A binder to this site on an archaeal PadR family transcriptional regulator had to satisfy two kinds of chemistry at once. Helices presented tyrosine rings and aliphatic side chains, while the neighboring strands and loop mixed a tryptophan and a proline with long, positively charged residues. Nothing was tested at the bench: all structures and binding effects were model predictions.

Target sequence: MFNEGKEKPLRRLKRKTTVENLWIYILKLLSEKPMYAYQLNRDIRDRFGFEIGSVSAYIVLYKLKNSGYVDIEWRNEGRPRKYYRITGSGRRLLKEGRAYMKKLIKMLE

Starting nanobody: QVQLAETGGGLVQPGGARTLSCAASESIDSFHLMGWYRQAPGKPRELVAEIFKNGIILYGDSLKGRFTISRDNAANTVNLQMNNLAPEDTALYYCNAEKVTRDSADLYWGQGTQVTVSS

Here is the predicted structure of the unmutated complex.
Amino acid sequence: MFNEGKEKPLRRLKRKTTVENLWIYILKLLSEKPMYAYQLNRDIRDRFGFEIGSVSAYIVLYKLKNSGYVDIEWRNEGRPRKYYRITGSGRRLLKEGRAYMKKLIKMLE
Amino acid sequence: QVQLAETGGGLVQPGGARTLSCAASESIDSFHLMGWYRQAPGKPRELVAEIFKNGIILYGDSLKGRFTISRDNAANTVNLQMNNLAPEDTALYYCNAEKVTRDSADLYWGQGTQVTVSS
Repeated sequence: MFNEGKEKPLRRLKRKTTVENLWIYILKLLSEKPMYAYQLNRDIRDRFGFEIGSVSAYIVLYKLKNSGYVDIEWRNEGRPRKYYRITGSGRRLLKEGRAYMKKLIKMLE
Repeated sequence: QVQLAETGGGLVQPGGARTLSCAASESIDSFHLMGWYRQAPGKPRELVAEIFKNGIILYGDSLKGRFTISRDNAANTVNLQMNNLAPEDTALYYCNAEKVTRDSADLYWGQGTQVTVSS
């Protein structure tokens, strides 16, 4: 349990819309190309400006895979490689998630 | 060249237990993660368990509680304790490891060890 009793409302909002909903950022990255799990921590920091734990992407990818939103593509590029690839269901979920975020912003305008 | 060697497979009766062991040709601390996958005939390879260098563990769905992964640094192995085995657990069990560098993630597989649960 971390001590968040003094967390300001804006910081809580940022946490709830980034690290606690990591799936949408992962699906966005995978919508552009298949990727290794290891690099998502770096790509999320570089692309979206927030940090995640070293294991967080692996956990979220496993859940996304079990729900059918991503797939594992085993490639042989001189050696075995494990790529994650977005599925059609994953693309639909990404689209729905983006639409929901737009709706929320519009309601607060 | 990284080599992974599985031991501990074989025939087991339903309800039985078995421990698989994966020995590595270099220190297990050099890998970001090590773990176990399994593949039954005609089915895709599936995650059984992974243990990360920092000690965090990820279990495959519905396998948590019956299977336990652990690291033994003294023996330089990663072990999978399997309890209450059922015919559905019959599969070829593969050790795998991931070694990461700044710009790559290299994946290594053992040859696999067969676990057969007789009905």

Numbering ran sequentially along each chain, without an antibody scheme. The nanobody initially met the target's Tyr58 with residues from each of its CDR loops, while its framework lay against the target's Tyr62 and Trp74. This design was the first reference, and each variant was built from and compared with the reference of the moment.

F52M/N54D altered CDR2, where Phe52 packed against the target's Val55 and Tyr58 and Asn54 grazed its Ser54 and Val55. Computed binding went down sharply, and no reliable bound arrangement emerged. Exchanging a rigid ring for a flexible chain may have loosened the packing, although the added negative charge could also have contributed.

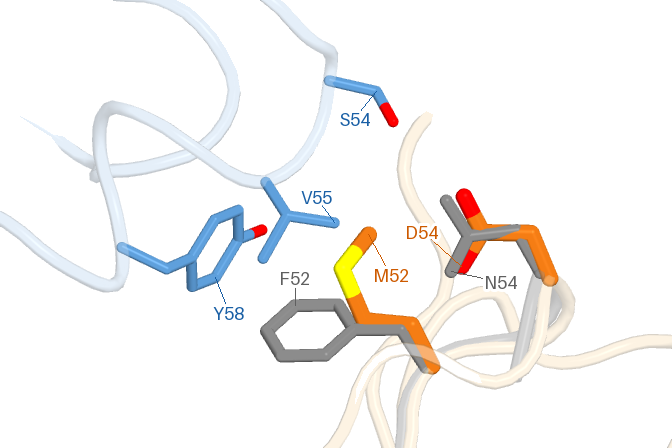
F52M/N54D overlaid on the reference pose near target Ser54, Val55 and Tyr58, with old side chains gray, new ones orange and target residues blue. Dashes in these pictures mark polar contacts in a single prediction; the text goes by what most predictions agree on, which may be fewer bonds.

A105W enlarged a CDR3 residue whose only contact was a backbone hydrogen bond to the target's Arg81. It was predicted to be helpful and became the reference. The indole packed against target Tyr36, Tyr38 and Arg81, and the residue hydrogen-bonded to target Tyr58. Filling this aromatic and cationic niche probably outweighed the loss of the old backbone bond and of a contact between binder Ile56 and target Val55.

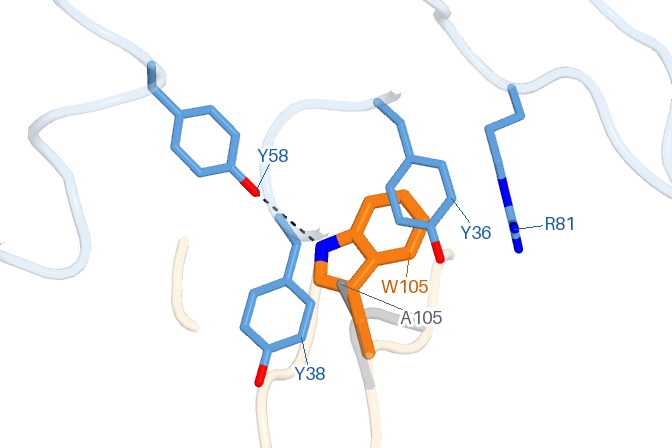
A105W among target Tyr36, Tyr38, Tyr58 and Arg81, with the old binder overlaid on the new pose.

Y59H/W105F changed that tryptophan along with CDR2 Tyr59, whose backbone hydrogen-bonded to the target's Tyr62. The pair was predicted to be harmless but offered no gain, so the reference stood. His59 kept the backbone bond, and Phe105 kept the packing without the hydrogen bond to target Tyr58. Ring packing therefore seemed to be the main contribution of position 105.

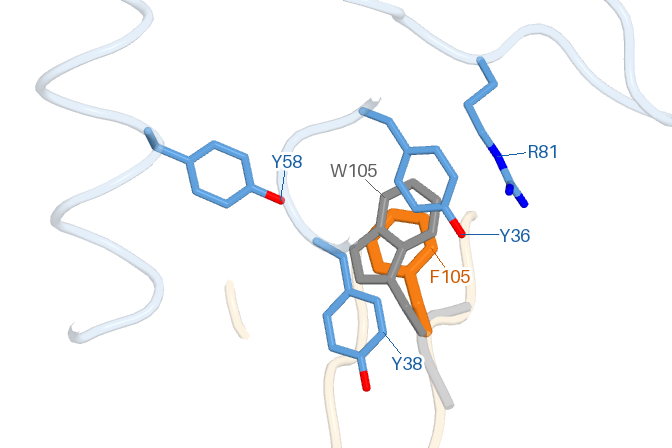
W105F beside target Tyr36, Tyr38, Tyr58 and Arg81.

In L58I/R102E, the replaced residues were CDR2 Leu58, which rested on the target's Tyr62, and CDR3 Arg102, which brushed its Tyr38. The variant was expected to be a much weaker binder, and its placement on the target was uncertain. Branching closer to the backbone may have spoiled the fit at position 58, but that effect could not be separated from the charge reversal.

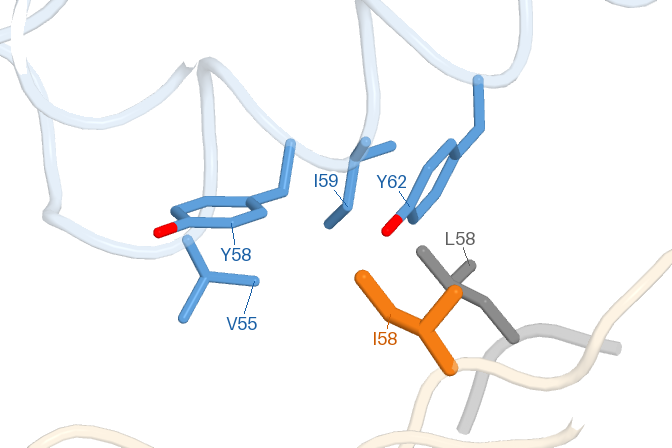
L58I near target Val55, Tyr58, Ile59 and Tyr62.

F52W/L58F/S104Y put larger aromatics in place of Phe52, on the target's Val55 and Tyr58, Leu58, on its Tyr62, and Ser104, at the edge of its Tyr38. The combination was predicted to diminish binding greatly. Without a dependable complex to inspect, crowding between CDR2 and the helix was only a plausible guess.

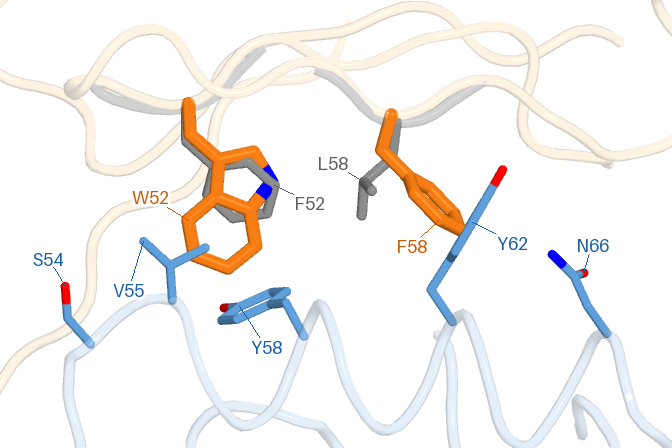
F52W/L58F overlaid on the reference pose near target Val55, Tyr58 and Tyr62.

Y59F/L107K removed the hydroxyl from Tyr59, the backbone partner of target Tyr62, and replaced CDR3 Leu107, which packed on target Arg79 and Arg81 and bonded to Arg79 through its backbone. This was a far poorer predicted binder, with no settled pose. A lysine between two arginines would invite repulsion, making it the likelier culprit.

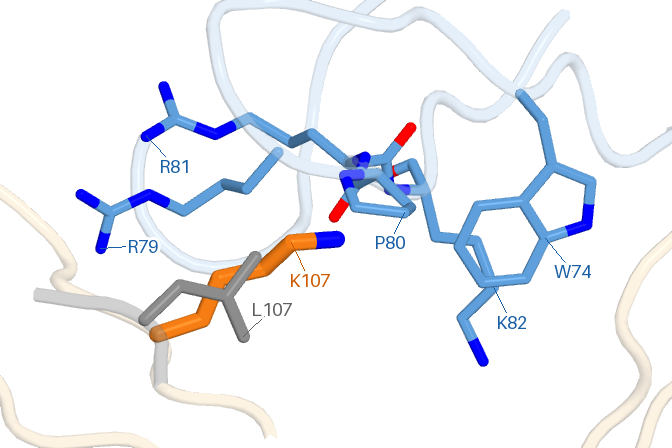
L107K overlaid on the reference pose near target Arg79, Pro80 and Arg81.

H32L/V100A involved CDR1 His32, which packed on the target's Ser54 and Tyr58 and hydrogen-bonded to the Ser54 backbone, and CDR3 Val100, which touched its Tyr38. Computed binding went up, and both replacements entered the reference. Leu32 kept the packing without the hydrogen bond, and Ala100 still reached Tyr38. Binder Leu58 now also met target Ile59, and the backbone of binder Thr101 bonded to Tyr38. The loops may have settled more closely, though neither replacement could be credited alone.

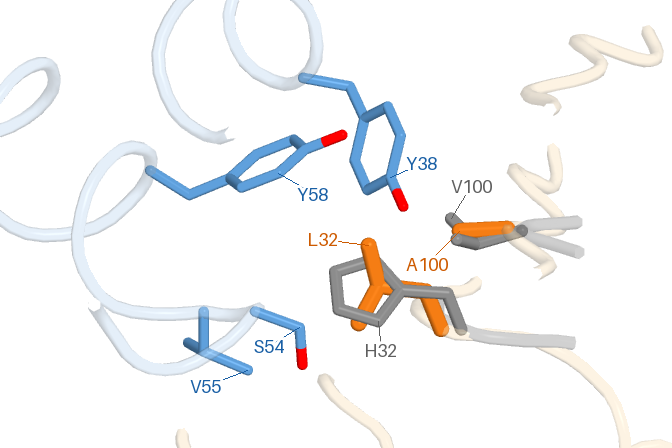
H32L/V100A with target Tyr38, Ser54, Val55 and Tyr58.

F52V/L58I/T101V replaced that threonine together with the CDR2 pair, Phe52 and Leu58, that covered the target's Val55, Tyr58, Ile59 and Tyr62. It was predicted to be very harmful, and the model could not place it convincingly. Valine offered much less surface than phenylalanine, and isoleucine had a different shape from leucine, so the fit to the helix may have suffered at both positions.

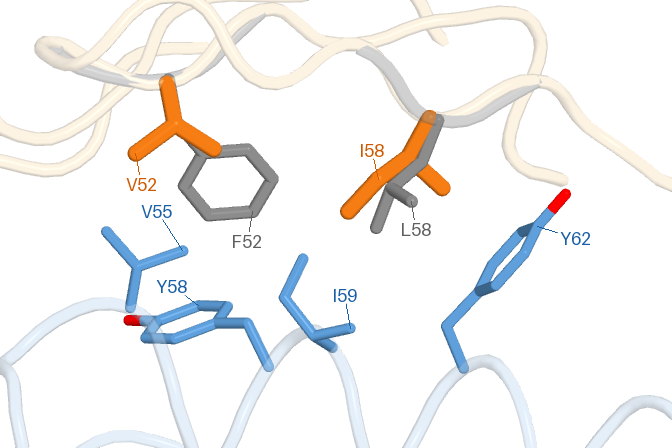
F52V/L58I overlaid on the reference pose near target Val55, Tyr58, Ile59 and Tyr62.

K53H/T101S/L107P changed CDR2 Lys53, which had no lasting target contact, Thr101, bonded to target Tyr38, and Leu107, which packed on target Arg81 and made a backbone bond to Arg79. The set was predicted to boost binding and was carried forward. Pro107 kept that bond and packed on both arginines, whereas His53 made no steady contact and Ser101 only skimmed Tyr38. Binder Leu32 gained contact with Tyr38, and binder Asp106 formed a salt bridge with Arg81. Proline may have stiffened CDR3 in a useful shape, but its share was not isolated.

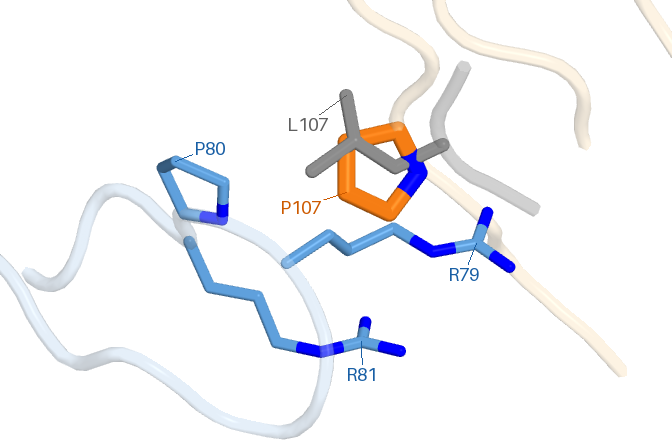
L107P beside target Arg79, Pro80 and Arg81.

A100L lengthened the alanine lying against the target's Tyr38. Computed binding was essentially unchanged, and the alanine stayed. Leu100 left Tyr38 and only grazed target Ser54, while binder Leu32 also lost Tyr38. Those contacts were apparently dispensable in this setting.

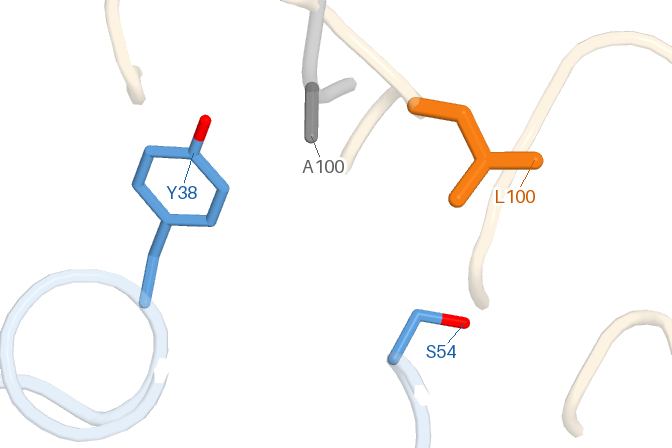
A100L near target Tyr38 and Ser54.

L58I/W105E/D106S replaced Leu58, on the target's Ile59 and Tyr62, Trp105, among its tyrosines and Arg81, and Asp106, the salt-bridge partner of Arg81. The variant was expected to be a weaker binder. Ile58 retained both contacts, Glu105 made a salt bridge and backbone bond with target Arg79, and Ser106 bonded to Arg81 through its backbone. The new ion pair probably could not repay the lost aromatic packing, although several contacts elsewhere also disappeared.

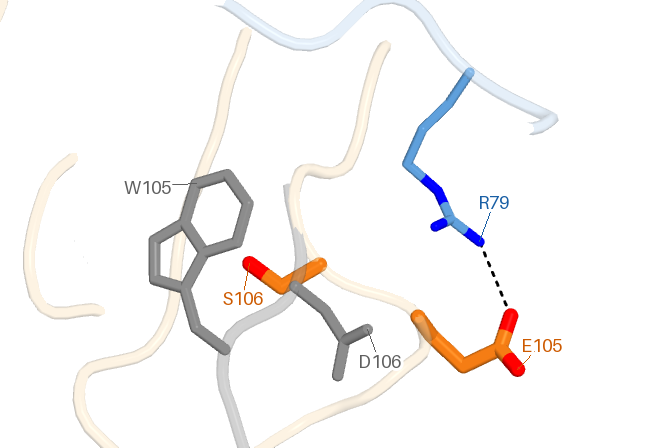
W105E/D106S near target Arg79, with the old binder overlaid on the new pose.

Y59H/E98D/P107G concerned Tyr59, bonded to target Tyr62, CDR3 Glu98, which both packed on and hydrogen-bonded to target Tyr58, and Pro107, against the target's arginines. Computed binding fell steeply. All three positions kept their hydrogen bonds, but Asp98 and Gly107 lost their packing. Binder Leu32 and Ala100 also left target Tyr38, and Trp105 lost its bond to Tyr58. Since His59 had been tolerated earlier, a shorter acid and a more flexible CDR3 were the likelier causes.

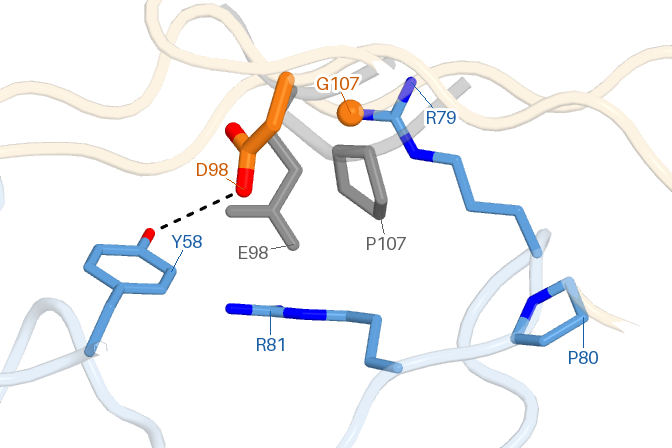
E98D/P107G with target Tyr58, Arg79, Pro80 and Arg81.

Y59F by itself revisited the residue whose backbone bonded to the target's Tyr62. It was predicted to be harmless, with no advantage over the reference, and was not kept. The bond survived, as expected for a main-chain interaction. This strengthened the suspicion that lysine had caused the trouble in Y59F/L107K.

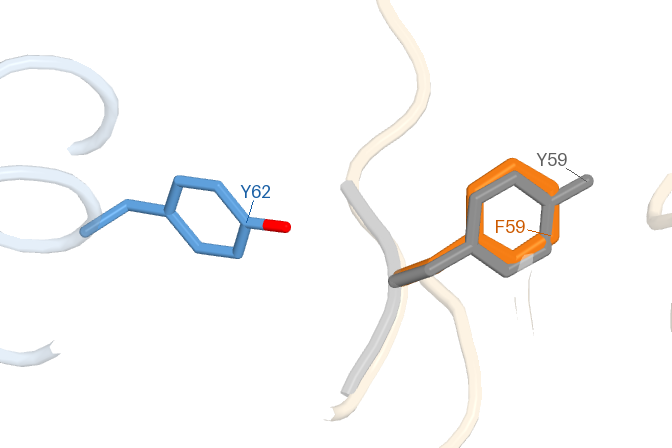
Y59F beside target Tyr62.

D106N/Y108W neutralized the aspartate paired with target Arg81 and enlarged CDR3 Tyr108, which lay on target Arg79. Computed binding held level, leaving the reference in place. Trp108 still packed on Arg79, while Asn106 made only glancing contact with the arginines. The salt bridge seemed expendable, unless the larger ring had compensated for it.

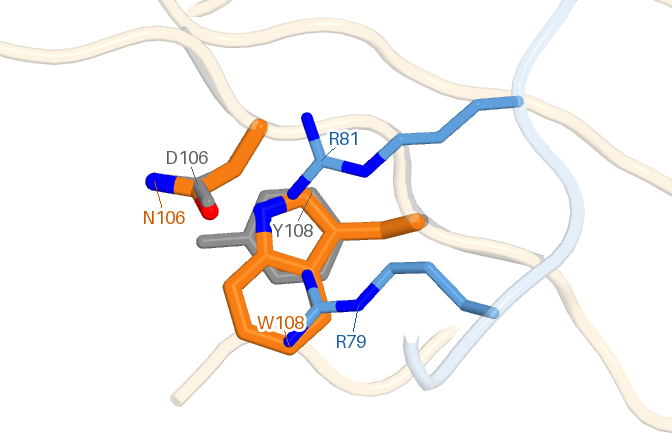
D106N/Y108W beside target Arg79 and Arg81.

L58T replaced only the leucine spanning the target's Ile59 and Tyr62. It was predicted to diminish binding severely, and no trustworthy pose remained. This isolated position 58 as sensitive, probably because a short, branched side chain bearing a hydroxyl suited the nonpolar patch poorly.

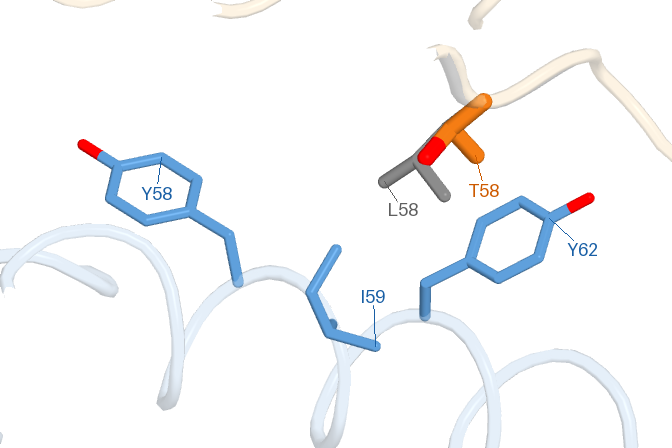
L58T overlaid on the reference pose near target Tyr58, Ile59 and Tyr62.

F52Y/Y59R/Y108D changed Phe52, on the target's Val55 and Tyr58, Tyr59, bonded to its Tyr62, and Tyr108, on its Arg79. The result was a much poorer predicted binder whose position could not be established. A hydroxyl pushed into nonpolar packing, the loss of two rings or the new charges might each have been responsible.

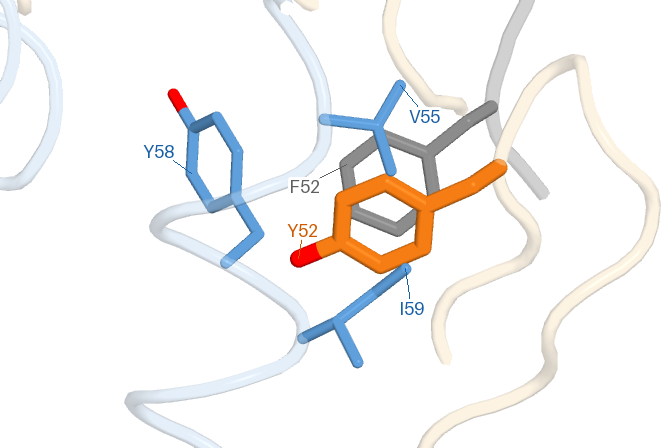
F52Y near target Val55, Tyr58 and Ile59.

F52P/L58F returned to the CDR2 pair lying over the target's Val55, Tyr58, Ile59 and Tyr62. It was predicted to be strongly harmful. Phe58 kept the leucine's partners, but Pro52 made no stable contact, and binder Leu32, Leu47 and Ile56 lost their packing on target Tyr58, Tyr62 and Ile59, respectively. A new salt bridge from binder Glu50 to target Lys82 and a contact from Trp105 to target Ala37 apparently did not offset this retreat from the helix.

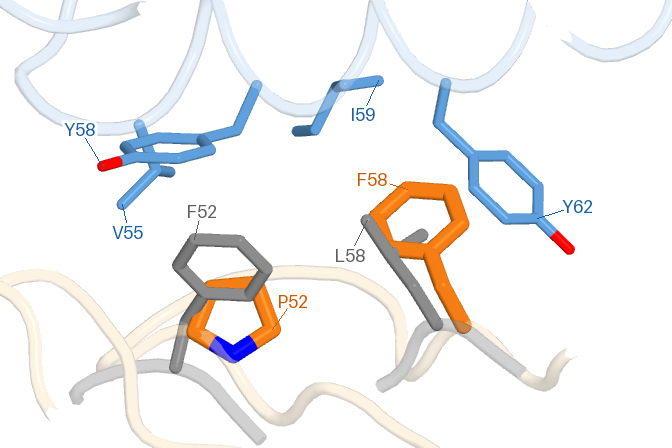
F52P/L58F with target Val55, Tyr58, Ile59 and Tyr62.

L58A/A100Y/S101Y trimmed Leu58, on the target's Ile59 and Tyr62, and put rings at two positions bordering its Tyr38. Computed binding went down. Ala58 reached only Tyr62, which binder Glu50 now also engaged, while Tyr100 touched Tyr38 and Tyr101 found no steady partner. The hydrogen bonds of binder Tyr59 and Trp105 were lost, as was the Leu32 contact with Tyr38. Thinner packing may explain the decline, but alanine preserved a pose where threonine had not, so size was probably only part of the requirement at 58.

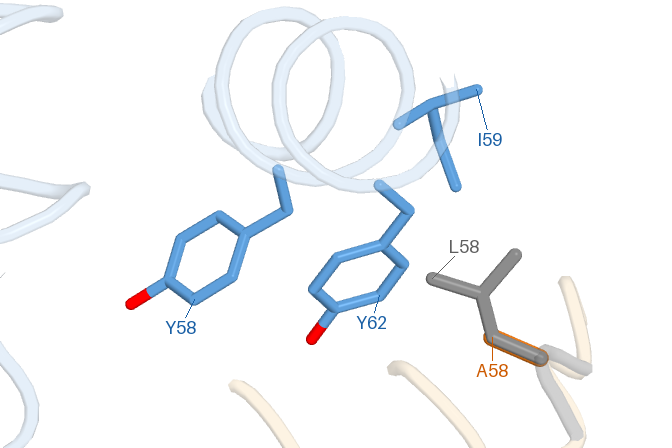
L58A near target Tyr58, Ile59 and Tyr62.

The best design overall was therefore the reference established by K53H/T101S/L107P, which also carried A105W and H32L/V100A. It was a far better predicted binder than the starting nanobody, with a confidently modelled interface.

Final nanobody: QVQLAETGGGLVQPGGARTLSCAASESIDSFLLMGWYRQAPGKPRELVAEIFHNGIILYGDSLKGRFTISRDNAANTVNLQMNNLAPEDTALYYCNAEKASRDSWDPYWGQGTQVTVSS

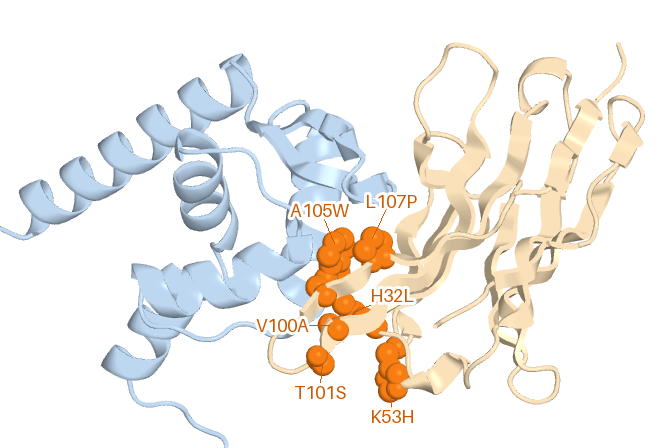
The final complex, with the target pale blue, the binder pale orange and side chains differing from the start shown as orange spheres.

The predictions favored close, largely nonpolar coverage of the target's helical face. Binder Phe52 covered target Val55 and Tyr58, and binder Leu58 covered Ile59 and Tyr62. Every variant altering either fared worse, though only L58T tested one alone. Leu32, Leu33 and Glu98 of the binder surrounded target Tyr58, while framework Tyr37, Arg45 and Trp109, never varied, held the target's Trp74 region.

The clearest single gain came from an aromatic side chain at binder position 105, against target Tyr36, Tyr38 and Arg81, where tryptophan or phenylalanine appeared to serve. Beside the target's arginines, the model favored a nonpolar residue at 107, proline in the best design, and accepted either tyrosine or tryptophan at 108. Positions 59, 100 and 106 allowed some latitude. The changes to avoid were reshaping the CDR2 pair, placing a positive charge at 107, shortening Glu98 together with Pro107, and giving up ring packing for a salt bridge.